# Nanobody substitutions against a LysR family regulator

The target is a LysR family transcriptional regulator from Gammaproteobacteria.

Target sequence: MLANLEVKWLYDVIALEESRSFTLAAKARNISQSSFSRRIQSLEASLGFSIFDRSANPLQLTNRGKIFVGYARNMLDDMDFQISRIKGLNNTTQKIRIDAAPSLSVLITAGDHRRLHRP

Starting nanobody, numbered sequentially along the chain: QVQLQESGGGLVQAGGSLRLSCAVSGILVSKNAMYWYRQAPGKQRELVAIIFRFNASVYADSAKGRFTISRDNTKNTVYLQMDNLKPEDTAVYYCNALYNGEDYWGQGTQVTVSS

A model of the two together, with the target as the first chain:
């Protein structure tokens, strides 16, 4: 199931929720409306449940859809946060010390690899 | 809680430009979609532009090519740059956010385009 989940589908589902329109969401994602609709259908097929109630006018989320969109936002936010931390390790050169340990190190730059303090 | 305050409206000649601002508190413009709507006298409120949380923007056909939505995350502020203004752009312009299933609106700012 999750092995075939594509990250771009998370952005698609959020764009559809935010615009409430397949046309506007497809435009925001720079693809045709038909391609956008197929990507949403592929996501729903991979999950095994519908996210959007297409019979509703205007377009609405299903209850499971509301829960999933919340998870999609959290997943993307966490990825952005963790990637930013990794970039900070590379950009935090040697001059900025890690004052508050703990740890240091942890991450950071030299020494033995077992200490998270380095990191 | 969530509060939106528009500013920057006024009177401008046709062909002119105007920049609207929306100061936001209670939510982060960097993490939420933000919207501009407008309402001309006697007409229904209509969407003008969306800026999505992932920084894509879309525009109503009437605004496309002339208006630009943007945001400044450090000031928590959303903008609408309006160029080549026409008398039919005369309306009250509203900033909007959708947060936790509820719509939040500013008080609106009047834009008047004279011929």
């Amino acid at each position: 199931m999750l092995a075939n989940l594509e990250v771009k589908w998370l952005y698609d589902v959020i764009a559809l929720e935010e615009s409430r329109s397949f046309t506007l969401a497809a435009k925001a994602r720079n693809i045709s409306q038909s391609s956008f609709s197929r990507r949403i259908q592929s996501l729903e097929a991979s999950l095994g449940f519908s996210i959007f109630d297409r019979s509703a006018n205007p377009l609405q989320l299903t209850n499971r859809g509301k829960i999933f969109v919340g998870y999609a936002r959290n997943m993307l936010d966490d990825m952005d946060f963790q990637i930013s931390r990794i970039k900070g390790l590379n950009n935090t050169t040697q001059k900025i010390r890690i004052d508050a340990a703990p740890s240091l190190s942890v991450l950071i730059t030299a020494g033995d690899h077992r200490r998270l303090h380095r990191p | 809680q969530v509060q939106l305050q528009e500013s920057g409206g006024g009177l401008v000649q046709a062909g002119g430009s105007l920049r609207l601002s929306c100061a936001v508190s209670g939510i982060l413009v960097s993490k939420n979609a933000m919207y501009w709507y407008r309402q001309a006298p006697g007409k229904q409120r209509e969407l003008v532009a969306i800026i999505f949380r992932f920084n894509a923007s879309v525009y109503a056909d009437s605004a496309k090519g002339r208006f630009t939505i943007s945001r400044d995350n450090t000031k928590n502020t959303v903008y609408l740059q309006m160029d080549n203004l026409k008398p039919e752009d005369t309306a009250v312009y509203y900033c909007n956010a959708l947060y936790n299933g509820e719509d939040y609106w500013g008080q609106g700012t009047q834009v008047t385009v004279s011929s």

All structures and binding effects described here are computed, not measured.

## F52N and V58F

Problem: In CDR2, Phe52 rests against target Ala15, Glu18, Ser19 and Ala28, and Val58 against target Leu24, Lys27 and Ala28. Would ordering F52N with V58F give a better binder?

Solution: No, a far worse one is predicted, so the starting design remains the parent. The variant has no reliable placement on the target. Losing a ring at 52 and adding bulk at 58 could each spoil the fit.

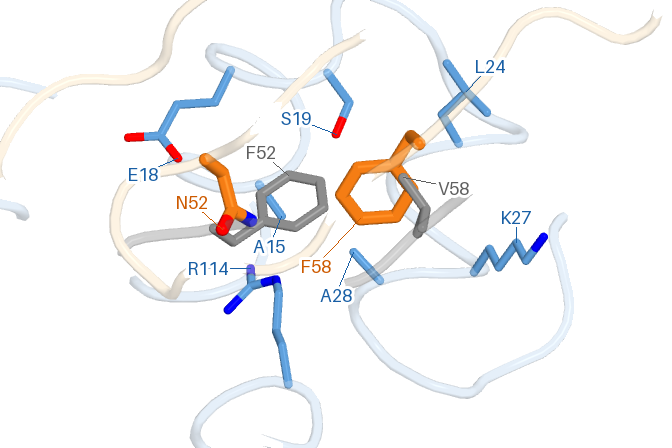
F52N and V58F near target Ala15, Glu18, Leu24 and Ala28, with old side chains gray, new ones orange and target residues blue. Dashes in these pictures mark polar contacts in a single prediction; the text follows the consensus of the predictions, so the two can differ.

## L98G

Problem: Leu98, in CDR3, only grazes target Glu17 and Arg20. Does L98G hurt or help binding?

Solution: It hurts predicted binding badly and is discarded. No dependable bound arrangement emerges. Such light contacts do not explain the loss; perhaps leucine supports a loop shape that flexible glycine cannot hold.

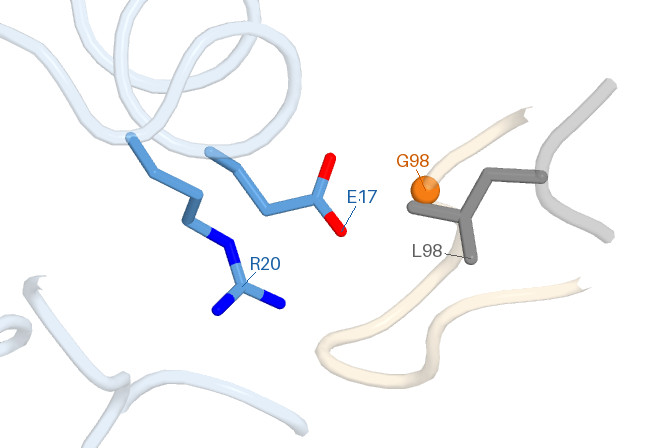
L98G beside target Glu17 and Arg20.

## Y35G and F52H

Problem: Tyr35, in CDR1, hydrogen-bonds to the backbone of target Glu18, while Phe52 lies against target Ala15, Glu18, Ser19 and Ala28. Would Y35G with F52H outcompete the parent?

Solution: Plausibly not; they are predicted to be evenly matched, and the parent stays. Gly35 makes no lasting contact. His52 loses target Ser19 but hydrogen-bonds to target Glu18, as does the backbone of binder Arg53. These gains may offset the losses, with histidine preserving a flat ring at 52.

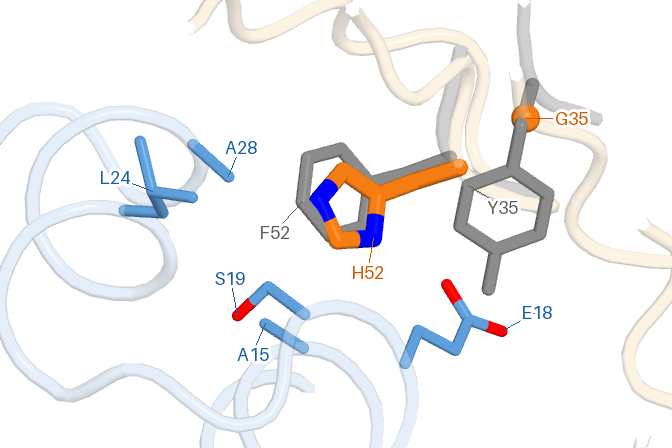
Y35G and F52H near target Ala15, Glu18, Ser19 and Ala28.

## Y35R

Problem: Tyr35 reaches the target through its hydrogen bond to the Glu18 backbone. What consequence does Y35R alone have for binding?

Solution: Predicted binding becomes stronger, and this variant becomes the parent. Arg35 keeps the bond, while binder Leu98 settles against target Glu17 and Glu18, and binder Arg53 against Glu18. A long, positive side chain probably suits this acidic patch enough to outweigh the nearby like charge of target Arg20.

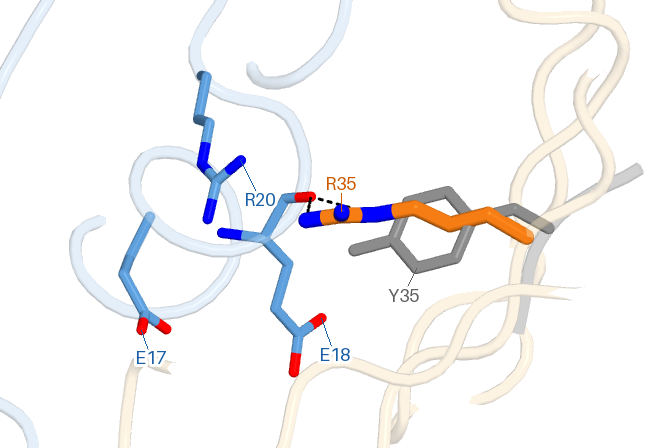
Y35R with target Glu17, Glu18 and Arg20.

## A33G and I50P

Problem: Ala33, in CDR1, contacts target Glu18, and Ile50, in CDR2, contacts target Ser19. Is a variant with A33G and I50P likely to gain or lose affinity?

Solution: It is predicted to lose a great deal, so the parent stands. The binder shifts: Pro50 still meets target Ser19, but Gly33 and binder Arg53 and Leu98 lose their close packing with target Glu18. Proline may distort the strand leading into CDR2, though this pair alone cannot assign blame.

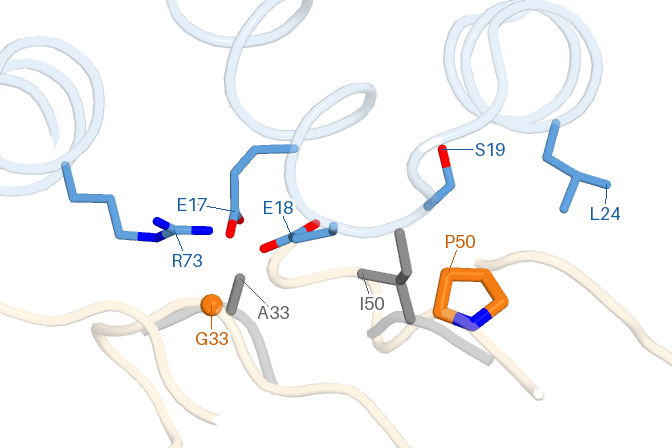
A33G and I50P near target Glu18, Ser19 and Arg73, with the old binder laid onto the new pose.

## A33G and G101S

Problem: Ala33 sits against target Glu18, and Gly101, in CDR3, just brushes target Glu17 and Arg20. Would you keep or drop a variant with A33G and G101S?

Solution: Keep it; predicted binding improves, and both substitutions enter the parent. The Gly33 backbone hydrogen-bonds to target Glu18, while Ser101 hydrogen-bonds to target Glu17 and leans on target Lys66. Binder Arg53 loses its packing with Glu18. Either substitution, or both, could account for the gain.

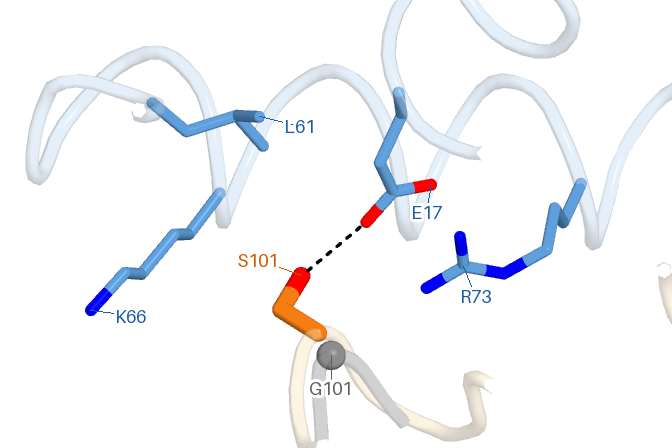
G101S among target Glu17, Leu61, Lys66 and Arg73.

## S101Y

Problem: Ser101 bonds to target Glu17 and touches target Lys66. Would ordering S101Y give a better binder?

Solution: No, an equivalent one is predicted, so Ser101 stays. Tyr101 lies against target Leu61 and Lys66 and hydrogen-bonds to the Lys66 backbone. The bond to target Glu17 disappears, along with binder Leu98's contact with target Glu18. This looks like an even trade at a site with room for a ring.

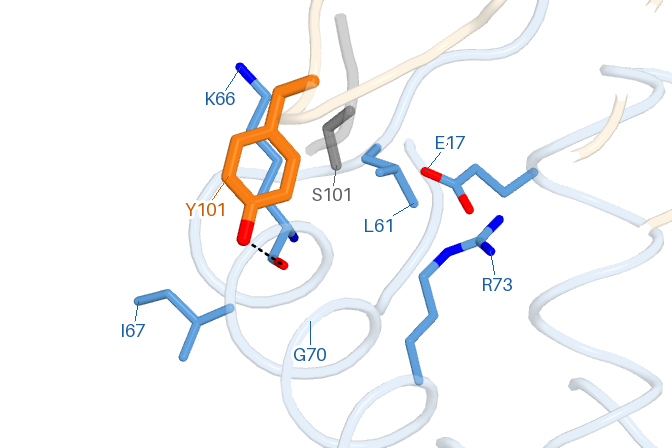
S101Y with target Glu17, Leu61 and Lys66.

## R35Y and R53S

Problem: Arg35 bonds to the target Glu18 backbone. Arg53, in CDR2, forms a salt bridge with target Asp77 and bonds through its own backbone to Glu18. Does combining R35Y and R53S hurt or help?

Solution: Neither, by prediction, and the parent is retained. Tyr35 keeps the backbone bond. Ser53 gives up the salt bridge but adds hydrogen bonds to target Glu18 and Arg73, while binder Gly33, Phe54 and Val58 each lose a contact and Phe54 picks up target Ile14. Since arginine was favored at 35, its removal may mask a benefit at 53.

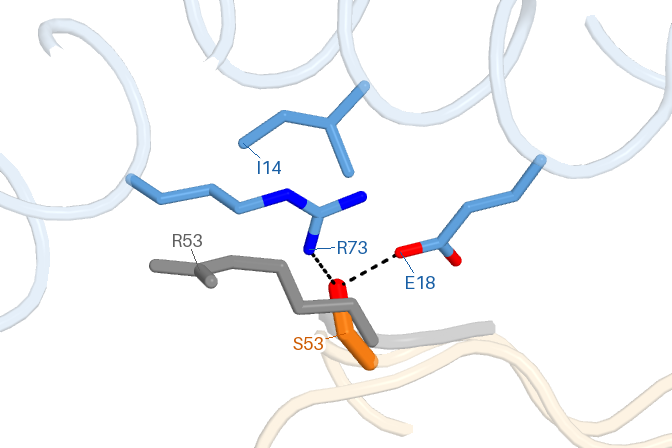
R53S near target Ile14, Glu18 and Arg73, with the old binder laid onto the new pose.

## F54P and D103I

Problem: Phe54, in CDR2, nestles against target Tyr11, Ala15, Ala28 and Arg29. Asp103, in CDR3, forms a salt bridge with target Arg20. Would F54P with D103I outcompete the parent?

Solution: No, it is predicted to lose by a wide margin and is set aside. Its position on the target becomes uncertain. A broad aromatic contact and a charge pair are removed together, and either loss could matter.

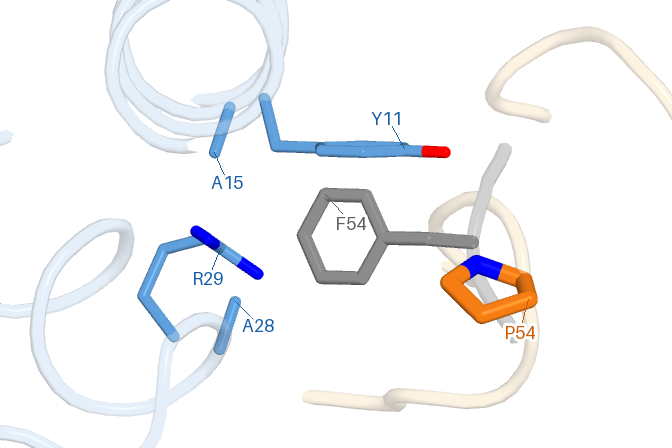
F54P among target Tyr11, Ala15, Ala28 and Arg29.

## N32L and R35N

Problem: Asn32, in CDR1, skims target Glu18, whose backbone bonds to binder Arg35. What do N32L and R35N together do to binding?

Solution: Predicted binding becomes much weaker, and the parent stays. Both new residues hardly reach target Glu18. Binder Tyr99 gains contact with target Arg73, but binder Leu98 leaves Glu18 and Ser101 loses its bond to target Glu17. Asparagine may be too short to stand in for arginine, although Leu32 could also contribute.

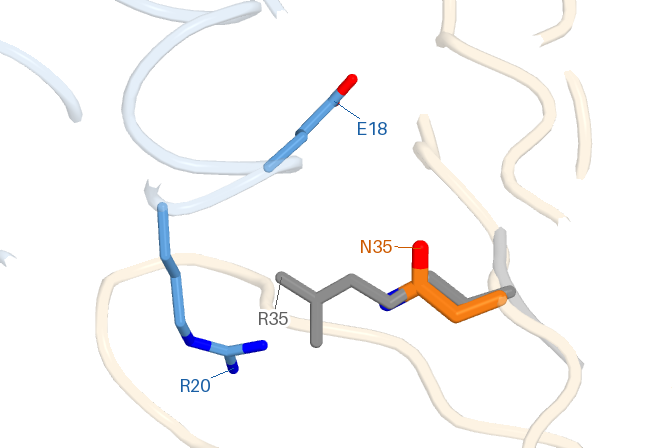
R35N near target Glu18 and Arg20, with the old binder laid onto the new pose.

## S101N

Problem: Ser101 has a hydrogen bond to target Glu17 and a contact with target Lys66. Is the S101N variant likely to gain or lose affinity?

Solution: Likely neither; predicted affinity holds, and serine is retained. Asn101 keeps the Lys66 contact without the Glu17 bond, and binder Leu98 slips off target Glu18. As with tyrosine, the Glu17 bond appears dispensable.

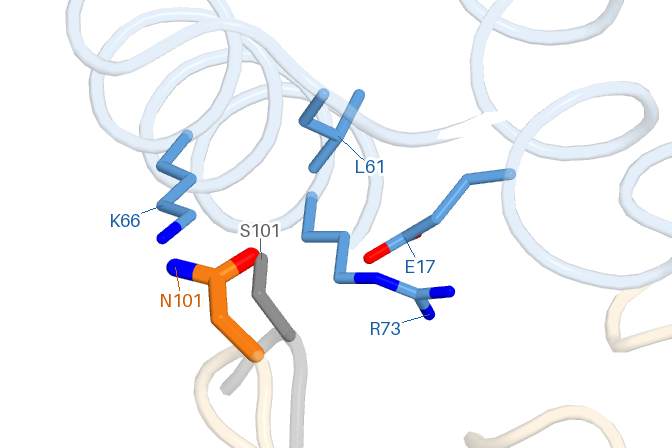
S101N beside target Glu17 and Lys66.

## F52W

Problem: Phe52 sits among target Ala15, Glu18, Ser19 and Ala28. Would you keep or drop the F52W variant?

Solution: Drop it; predicted binding suffers severely. No convincing complex is found. Tryptophan's double ring is probably too large for a space that takes the single ring of phenylalanine or histidine.

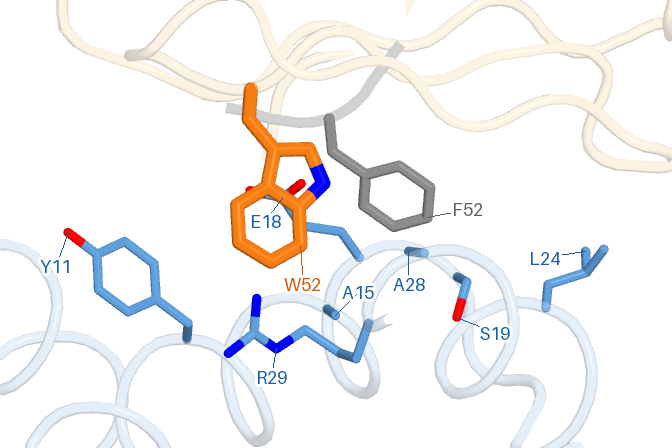
F52W surrounded by target Ala15, Glu18, Ser19 and Ala28.

## F52L

Problem: The parent still has Phe52 against target Ala15, Glu18, Ser19 and Ala28. Would ordering F52L give a better binder?

Solution: No, a worse one is predicted, so phenylalanine stays. Leu52 misses target Ser19, while binder Phe54 loses target Ala28 and binder Val58 loses target Lys27. Hydrophobicity alone seems insufficient; a flat ring may fill the space better and help seat its neighbors.

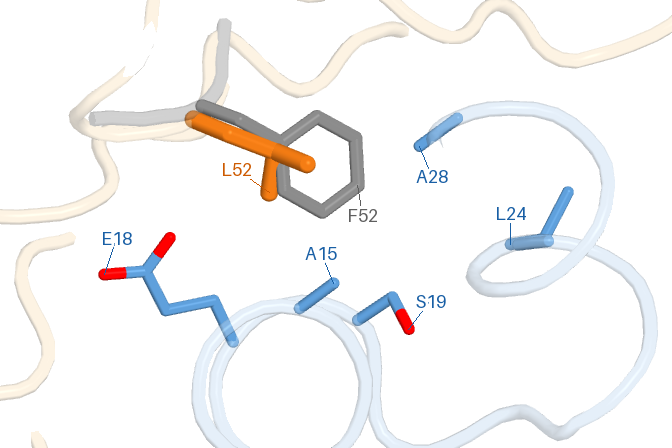
F52L with target Ala15, Glu18, Ser19 and Ala28.

## A56S

Problem: Ala56, in CDR2, touches target Ala28. Does A56S hurt or help?

Solution: Neither; predicted binding is about the same, and alanine remains. Ser56 hydrogen-bonds to the backbone of target Ala28. That bond may only repay the cost of taking the hydroxyl out of water.

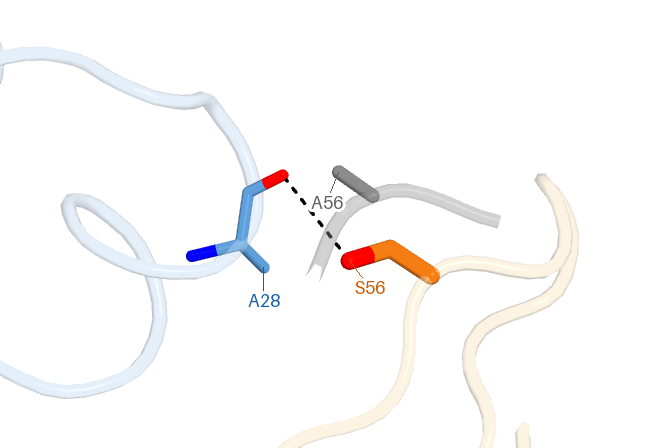
A56S next to target Ala28.

## R53S

Problem: Arg53 pairs with target Asp77 and bonds through its backbone to target Glu18. Would R53S alone outcompete the parent?

Solution: Yes, the prediction says it would, and it becomes the parent. Ser53 keeps the backbone bond and adds hydrogen bonds to target Glu18 and Arg73, while binder Phe54 gains target Ile14. A small hydroxyl seems to suit this spot better than a long positive chain near target Arg73, even without the salt bridge. The contrast with the neutral R35Y and R53S pair also supports arginine at 35.

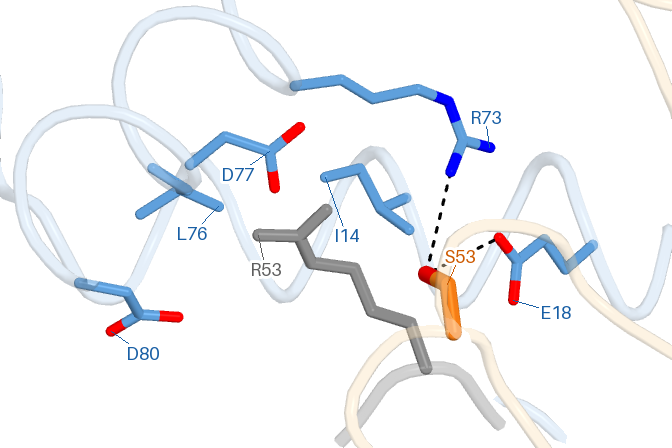
R53S among target Ile14, Glu18, Arg73 and Asp77.

## R35Q and S53N

Problem: Arg35 bonds to the target Glu18 backbone, and Ser53 to target Glu18 and Arg73. What consequence do R35Q and S53N have for binding?

Solution: Predicted binding becomes far weaker, so neither is adopted. Both backbone-mediated bonds with target Glu18 survive, but Asn53 lacks serine's additional bonds. Binder Leu98 also loses Glu18, and binder Ser101 its bond to target Glu17. The missing charge at 35, the larger side chain at 53, or both may be responsible.

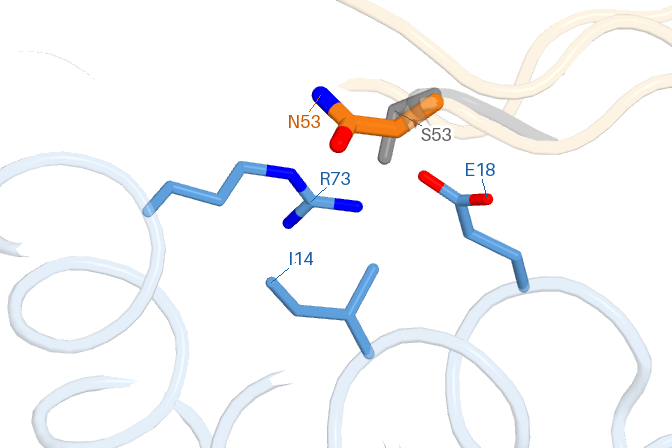
S53N near target Ile14, Glu18 and Arg73.

## I50T and D103G

Problem: Ile50 rests on target Ser19, and Asp103 pairs with target Arg20. Is a variant with I50T and D103G likely to gain or lose affinity?

Solution: It is predicted to lose affinity, and the parent is kept. Thr50 leaves target Ser19 and only brushes target Glu18, while Gly103 has no persistent contact. The lost packing and lost salt bridge are both plausible causes.

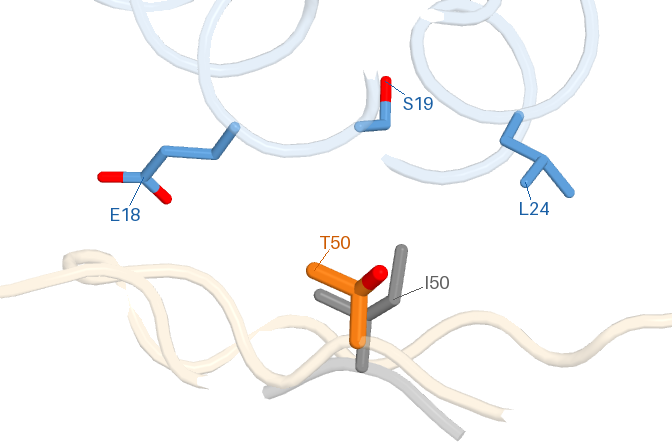
I50T near target Glu18, Ser19 and Leu24.

## What this target wants from a binder

The best design carries A33G, Y35R, R53S and G101S. It is predicted to bind far better than the starting nanobody, with a confidently modelled interface.

Final sequence: QVQLQESGGGLVQAGGSLRLSCAVSGILVSKNGMRWYRQAPGKQRELVAIIFSFNASVYADSAKGRFTISRDNTKNTVYLQMDNLKPEDTAVYYCNALYNSEDYWGQGTQVTVSS

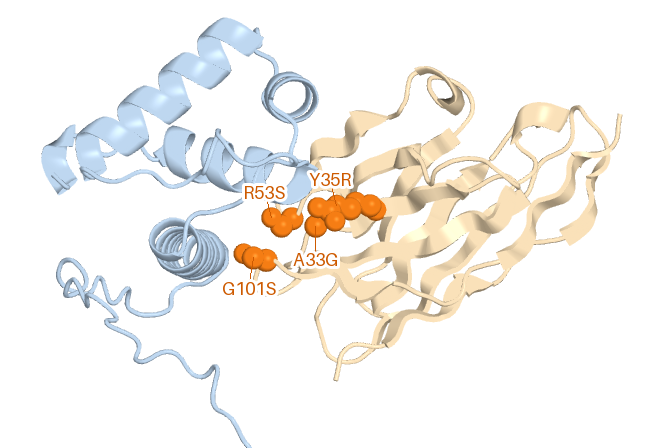
The final complex, with the target pale blue, the binder pale orange and side chains that differ from the start as orange spheres.

The predictions favor a binder organized around Glu18, on a target helix. Long, positive Arg35 bonds to its backbone, and small, polar Ser53 bonds to both Glu18 and target Arg73. Each of these substitutions helps on its own, whereas Gly33 and Ser101 are supported only as a pair. Target Asp77 still has a salt-bridge partner in binder Lys31.

CDR2 supplies most of the packing. The predictions favor a single flat ring at 52, preferably phenylalanine, against target Ala15 and Ala28. Binder Ile50, Phe54 and Val58 add hydrophobic contacts and seem worth preserving, though each was changed only alongside another residue. In CDR3, Leu98 appears important, and acidic Asp103 complements target Arg20, with its contribution likewise never isolated.

Position 56 tolerates alanine or serine, and position 101 serine, asparagine or tyrosine, so an extra hydrogen bond does not guarantee a predicted gain. The predictions argue against tryptophan or leucine at 52 and glycine at 98. Less certainly, because they come from paired substitutions, they also discourage proline at 50 or 54, neutral amides at 35, asparagine at 52 or 53, and removing the charge at 103.